The surface this nanobody covers on CutA, a divalent-cation tolerance protein from a Marinimicrobia bacterium, spans strands, loops and one side of a helix. It mixes aromatic side chains and a leucine with a scattering of acidic residues.

Target sequence: MNPVIFFTTVENKRKAQSIGNHLVKNRLAACVNIISNIESIYHWKDQLQQDTEFLLMIKSDASKKENIQKIFDNYHPYDLPELIMVTIDDGSIEYLEWMKQNLSKEMDE

Starting nanobody: QGQLVESGGGLVQPGGSLRLSCADAGSSFRFSTMAWYRQAPGKERELVARIRTSGKTVYADFVKGRFTISRDNAKSTLYLQMNSLKPEDTAMYYCARREYYKGRREEYWGQGTRVTVSA

Predicted complex (target, then binder):
Amino acid sequence: MNPVIFFTTVENKRKAQSIGNHLVKNRLAACVNIISNIESIYHWKDQLQQDTEFLLMIKSDASKKENIQKIFDNYHPYDLPELIMVTIDDGSIEYLEWMKQNLSKEMDE
Amino acid sequence: QGQLVESGGGLVQPGGSLRLSCADAGSSFRFSTMAWYRQAPGKERELVARIRTSGKTVYADFVKGRFTISRDNAKSTLYLQMNSLKPEDTAMYYCARREYYKGRREEYWGQGTRVTVSA
Repeated sequence: MNPVIFFTTVENKRKAQSIGNHLVKNRLAACVNIISNIESIYHWKDQLQQDTEFLLMIKSDASKKENIQKIFDNYHPYDLPELIMVTIDDGSIEYLEWMKQNLSKEMDE
Repeated sequence: QGQLVESGGGLVQPGGSLRLSCADAGSSFRFSTMAWYRQAPGKERELVARIRTSGKTVYADFVKGRFTISRDNAKSTLYLQMNSLKPEDTAMYYCARREYYKGRREEYWGQGTRVTVSA
């Protein structure tokens, strides 16, 4: 297992919950944390923007990236959804083993 | 601003083919969902095909495998390959760019290119 955290943001809680549920149900994430009320500051067409969003921390394996993109294609509302990855260099053995077990099972129905 | 300019329409016989192009002068083409719509006289505008930044496509039921949407991000150009054309495909065809990203909700349209399918 190559443990990672994927990140994305969405406009509202219902969309965050939908994406999180699909990821866990399909064994593409062991856990998804939803962090409410983040502030996003960025440029779009050279104009400074500020929006309130929800952040998803998606605890997973690097091999799941393409399938996560497929979930985003179906359920993420944005035309340019964030999908970035950070490696987990270390962690408790028990937690990382729990992640591995949950990511290895067949998809839920 | 992004100005969308369609081309490639024309008169064609039933069973024939056309390839529509949509040039996007805007800077956000590669970050946008692109689509083709059509509008026949007296009818409402309807989706023909849509393509996301990831390359995923959706087609209207009436397409039935006859049309193929594609995009060239390097040239900022959207295409619609139309095969096995029927008189029912006669319409004005429009290119659309959707920018739905964080708090942005914008939609841009071209002026259209006419497709006429008749014997």

Residues are numbered sequentially along each chain, without an antibody numbering scheme. The structures and binding effects here, however believable, are computed rather than measured. Each trial makes a pair of swaps in the running best, which is initially the starting nanobody.

Do S54K and K102I improve binding to the target? No, predicted binding gets worse. The binder's S54, in CDR2, hydrogen-bonds to target D73. Its K102, in CDR3, forms a salt bridge with target E53, hydrogen-bonds to T9 and lies against Y42 and Y78. Isoleucine cannot supply those polar links, a plausible cost, though the variant cannot be placed reliably on the target.

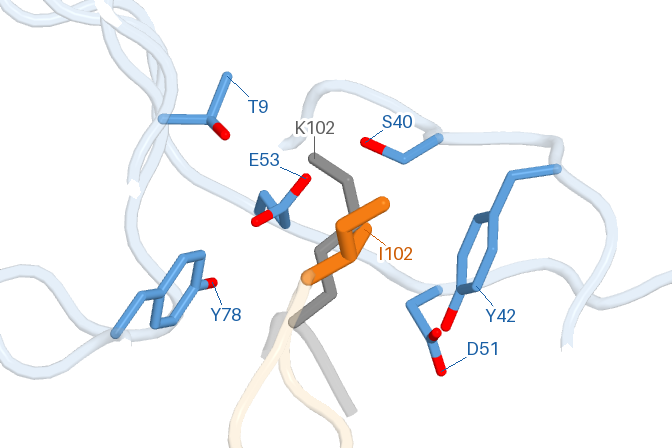
K102I near target T9, Y42, E53 and Y78, with the old side chain gray, the new one orange and target residues blue. These views use one predicted model apiece and draw its polar contacts as dashes; a bond that most other predictions lack is treated as absent in the text.

Do F31T and R105S strengthen or weaken the complex? They weaken the modelled complex. Threonine at CDR1 position 31 still touches target L80, but serine at CDR3 position 105 gives up the salt bridge to target E11. The binder's Y108 also loses its hydrogen bond to target K45. Both the smaller hydrophobic surface and the missing charge could contribute.

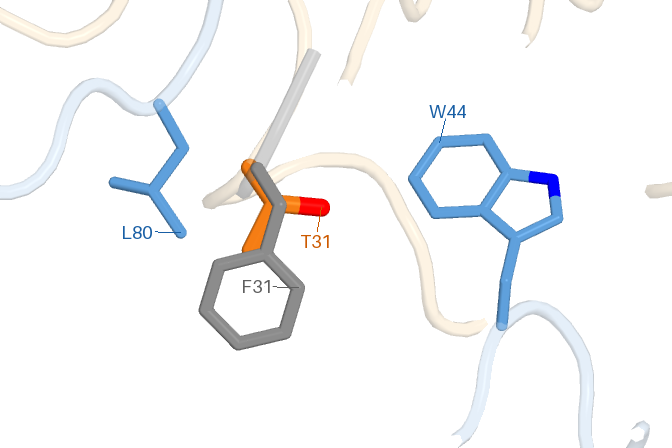
F31T beside target W44 and L80.

How does the variant with K102W and Y108W stack up against the running best? It falls behind on predicted binding. These CDR3 swaps remove the lysine that pairs with target E53 and the hydroxyl that bonds to target K45. Tryptophan may be too bulky, but there is no dependable pose to check.

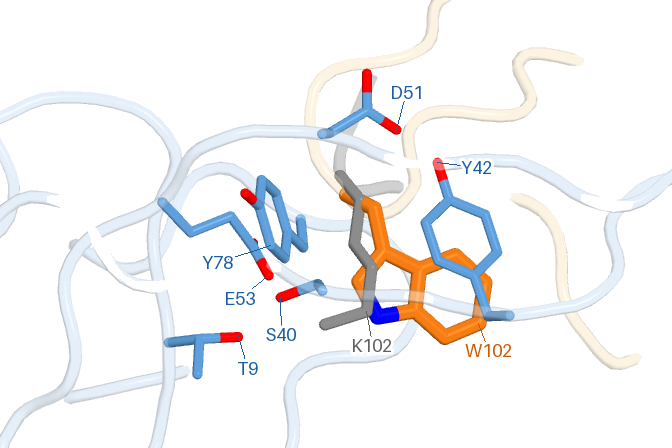
K102W among target T9, Y42, E53 and Y78.

With F31G and Y108P, would you expect a stronger or weaker binder? Far weaker, by prediction. Gone are the ring resting on target L80 and the tyrosine bonding to target K45. Glycine loosens a backbone and proline constrains it, so the loops may change shape, although the variant's placement is uncertain.

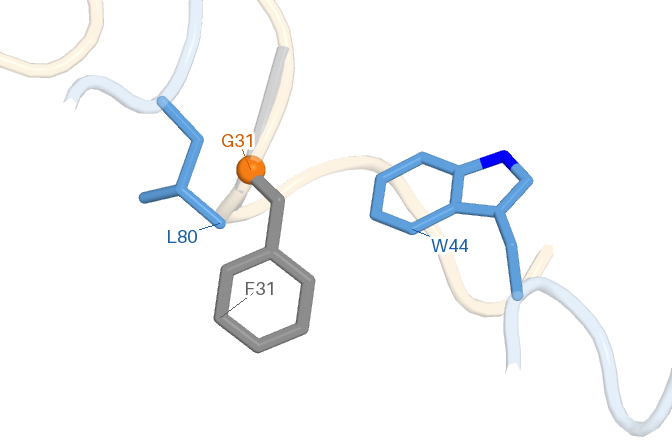
F31G near target W44 and L80, with the variant laid onto the earlier design's pose.

Do R52F and Y101R raise, lower or preserve binding? They sharply lower predicted binding. The binder's R52, in CDR2, hydrogen-bonds to the backbone of target Y78, while Y101, in CDR3, nestles against target Y42, W44 and L80. A charged arginine probably suits that hydrophobic patch poorly, but the new contacts are unresolved.

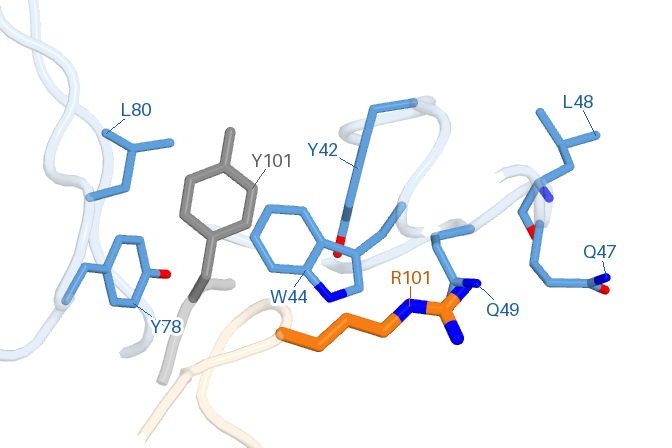
Y101R overlaid on the earlier design's pose, near target Y42, W44, Y78 and L80.

Do K56F and E99F improve binding? Yes, predicted binding improves, and both swaps enter the running best. In CDR2, F56 stays against target D73 but drops the lysine's hydrogen bond to N74. In CDR3, F99 gives up a salt bridge to target K45, keeps contact with W44 and reaches D79 and L80. The binder's R52 also gains a salt bridge to target D79. Added nonpolar packing may outweigh the lost polar links, though neither swap can take the credit alone.

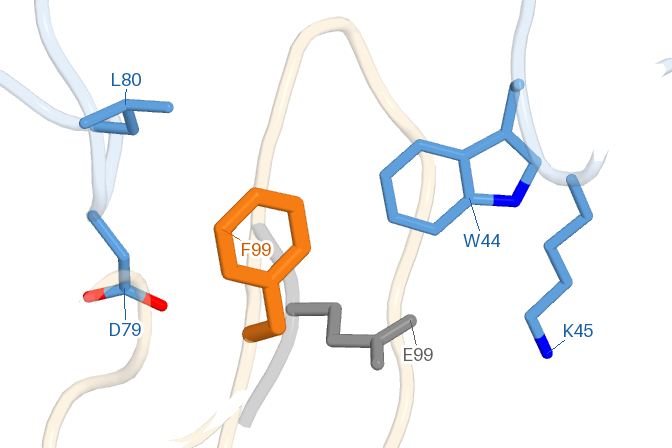
E99F beside target W44, K45, D79 and L80.

Do F99I and Y101L strengthen or weaken the complex? Neither, in the prediction, so the running best stands. I99 retains only target W44, while L101 trades target Y42 and Y78 for W44 and keeps L80. Branched hydrophobic side chains seem able to stand in for rings on this patch.

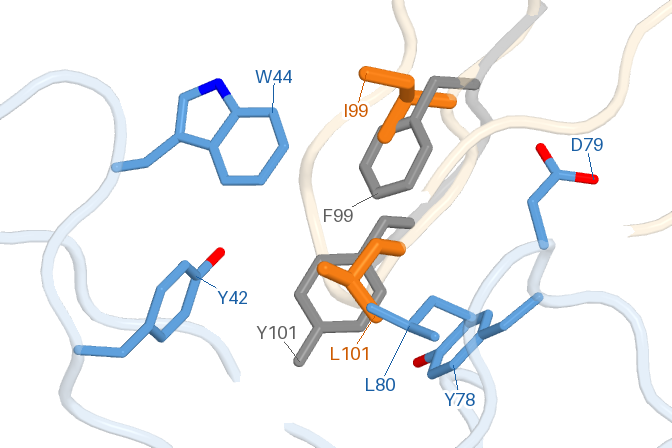
F99I and Y101L with target Y42, W44, Y78 and L80.

How does the variant with F56L and Y100E compare with the running best? It trails on computed binding. L56 still leans on target D73. In CDR3, E100 keeps the backbone hydrogen bonds to target D79 but loses the tyrosine's packing against E11, P77 and Y78. A hydrogen bond to target E11 gives way to neighbouring negative charges, making repulsion a likely cause.

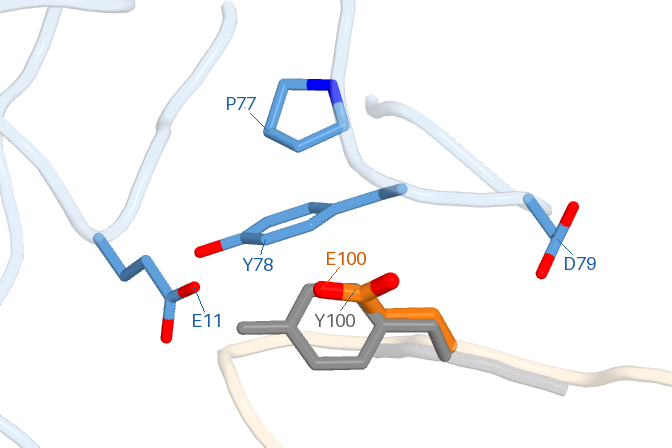
Y100E near target E11, P77, Y78 and D79.

Would F56Y and F99E make a stronger or weaker binder? Neither: predicted binding is comparable, and the swaps are not kept. Y56 adds a hydrogen bond to target N74, while E99 exchanges the ring's packing for the old salt bridge to target K45. The effects may offset each other, or the earlier gain may owe more to position 56 than to 99.

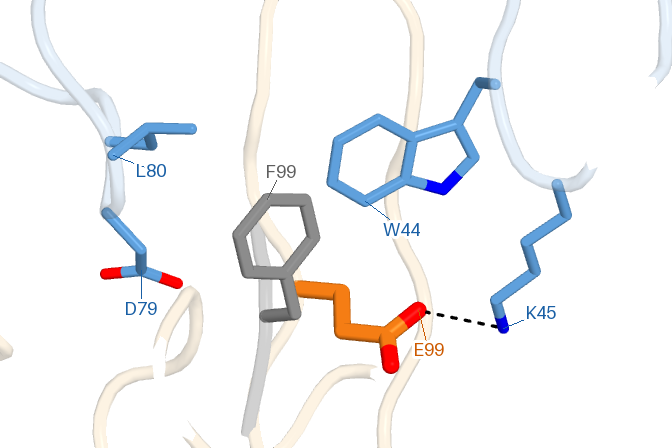
F99E beside target W44, K45, D79 and L80.

Do F56W and F99Y raise, lower or preserve binding? They are predicted to lower it. W56 covers target D73 and N74, but Y99 only grazes target W44 and D79 and leaves L80. The binder's K102 also loses its hydrogen bond to target T9. The added hydroxyl may keep the ring at 99 from settling in.

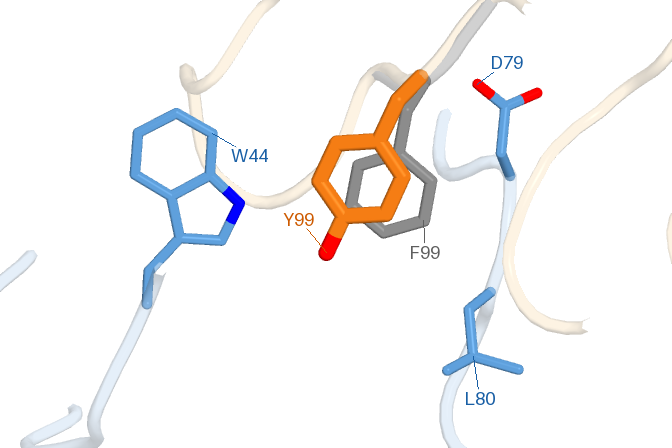
F99Y with target W44, D79 and L80.

Do T33I and R104L improve binding? No, modelled binding worsens. In CDR1, I33 touches target D79 but cannot make threonine's hydrogen bond. In CDR3, L104 lies against target Y42, W44 and Q49, without arginine's hydrogen bonds to Y42 and Q49 or its salt bridge to D51. Packing alone appears a poor substitute for these polar links.

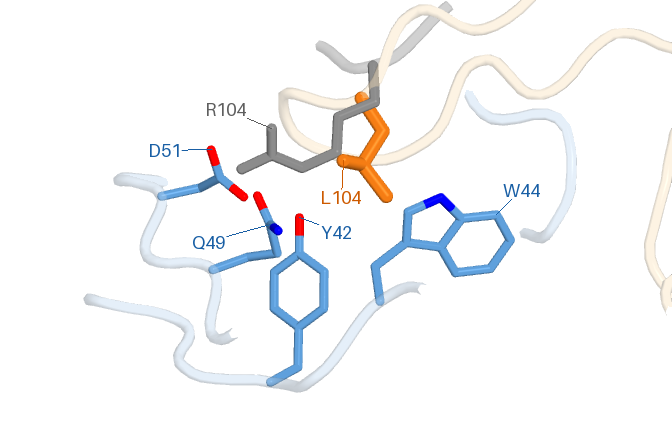
R104L among target Y42, W44, Q49 and D51.

Do F56H and F99Y strengthen or weaken the complex? They weaken the predicted complex. H56 stays on target D73, Y99 contacts only target W44, and the bond from binder K102 to target T9 disappears again. The repeat casts suspicion on F99Y, although position 56 changes both times.

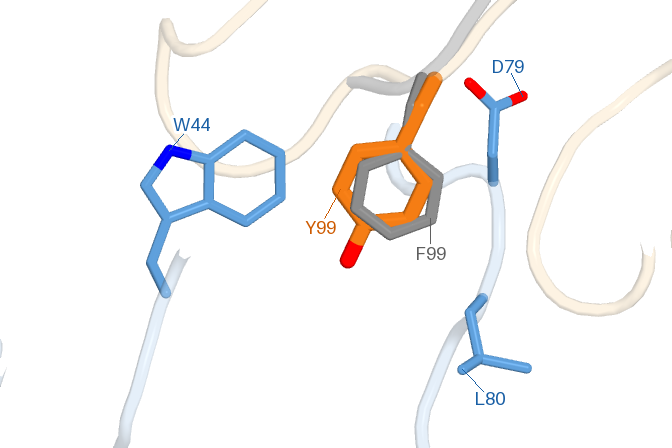
F99Y near target W44, D79 and L80.

How does the variant with F31Y and Y100R stack up? It moves ahead on predicted binding and becomes the running best. Y31 merely brushes target D79 and L80. R100 preserves the backbone hydrogen bonds to target D79 and packs against it, while shedding the tyrosine's contacts with E11, P77 and Y78. The binder's G103 gains a backbone hydrogen bond to target D51. The contacts do not clearly explain the gain, but a positive charge plausibly suits these acidic surroundings.

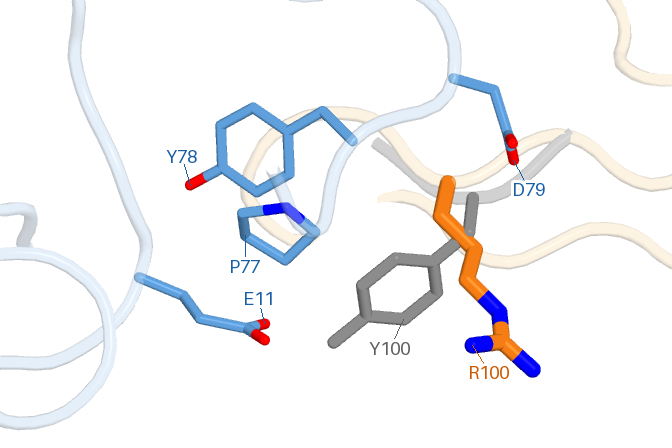
Y100R near target E11, P77, Y78 and D79.

With F56S and R98N, would you call the result a stronger or weaker binder? Weaker, as modelled. S56 still meets target D73, though with a much smaller side chain. In CDR3, N98 hardly reaches target D79, where arginine makes a salt bridge. The binder's R100 picks up a salt bridge to target E11, apparently too little to compensate.

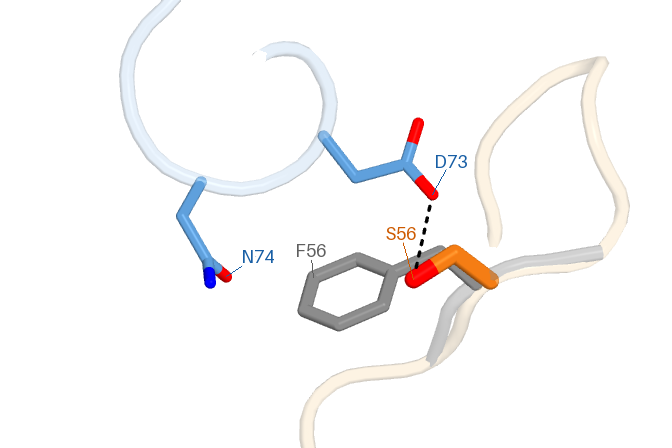
F56S beside target D73 and N74.

Do Y101F and R104N raise, lower or preserve binding? They lower computed binding. F101 holds on to target Y42 and L80 and adds W44. N104 keeps contact with target Y42 and W44 but loses Q49 and the salt bridge to D51. That makes position 104 the likelier cause, in keeping with the R104L trial.

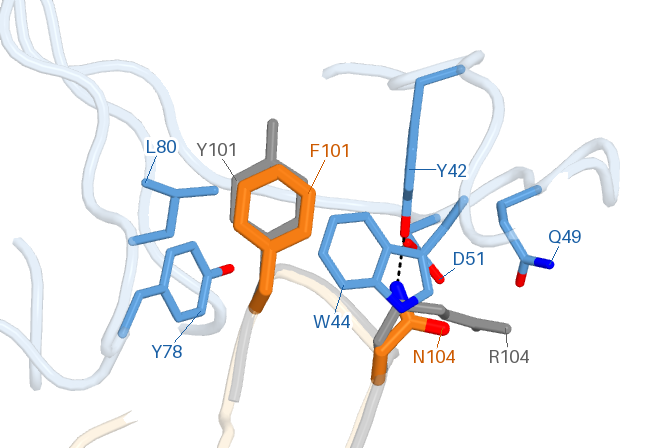
Y101F and R104N with target Y42, W44, Q49, D51 and L80.

Do Y31F and R52L improve binding? Yes, by prediction, and both are carried forward. F31 restores the starting residue and its packing on target L80. L52 stays against target D73, giving up arginine's hydrogen bonds to the target backbone and its salt bridge to D79. Nearby, binder T53 gains a hydrogen bond to the backbone of target D79, and binder S54 meets target Q69. CDR2 may sit better with the smaller residue, though the restored phenylalanine could matter as much.

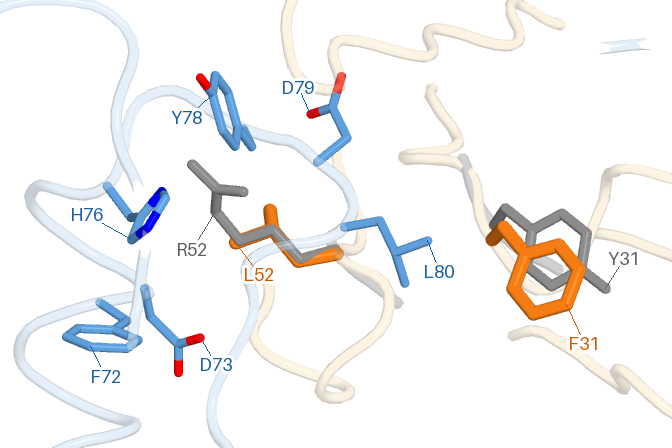
R52L and Y31F with target D73, Y78, D79 and L80.

Do Y101R and K102T strengthen or weaken the complex? They greatly weaken the modelled complex. The swaps remove both the ring against target Y42 and L80 and the amine that bonds to target T9 and E53. No trustworthy pose emerges, as in the other trials that introduce R101 or replace K102.

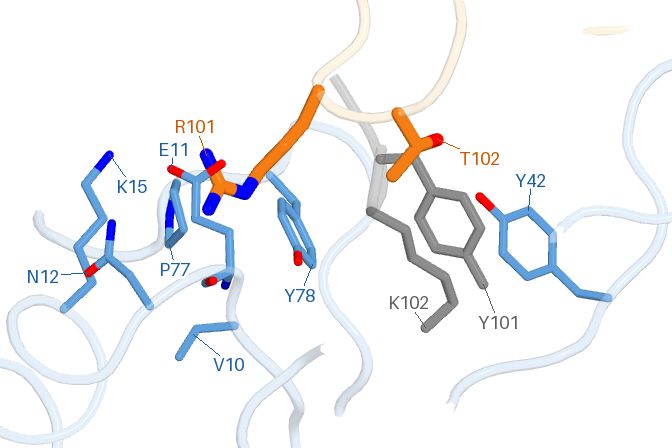
Y101R and K102T laid onto the earlier design's pose, near target E11, Y42, P77 and Y78.

The best design overall carries R52L, K56F, E99F and Y100R. Its predicted binding is far better than the start's, and its interface is modelled with confidence.

Final nanobody: QGQLVESGGGLVQPGGSLRLSCADAGSSFRFSTMAWYRQAPGKERELVARILTSGFTVYADFVKGRFTISRDNAKSTLYLQMNSLKPEDTAMYYCARRFRYKGRREEYWGQGTRVTVSA

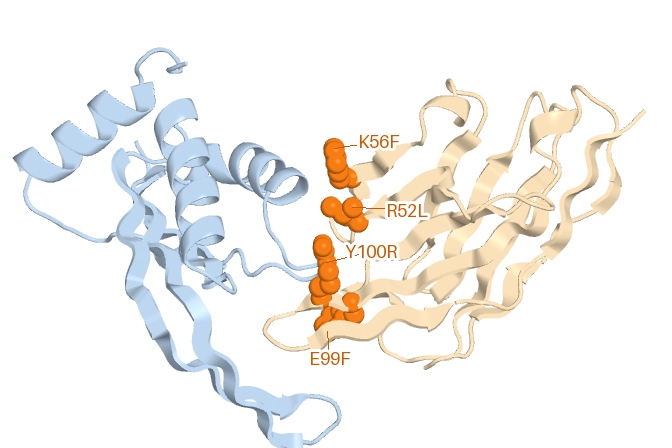
The whole final complex, with the target pale blue, the binder pale orange and side chains that differ from the start as orange spheres.

For this target, the predictions favor a CDR3 that brings positive charge to the acidic residues: binder R98 and R100 to target D79, K102 to target E53, R104 to target D51 and R105 to target E11. The backbone at binder position 100 also bonds to target D79. Between those charges, the patch formed by target Y42, W44 and L80 suits binder F99 and Y101, with isoleucine and leucine a comparable pair. Glutamate at 99 is also tolerated alongside Y56.

In the other binder loops, the favored arrangement has F31 on target L80, hydrophobic L52 and F56 against the helix at target D73, and small polar T33, T53 and S54 supplying hydrogen bonds. Because swaps come in pairs, each single-position preference is an inference. The predictions argue against stripping those CDR3 positive charges, placing an acid at 100, arginine at 101 or tyrosine at 99, and combining glycine at 31 with proline at 108.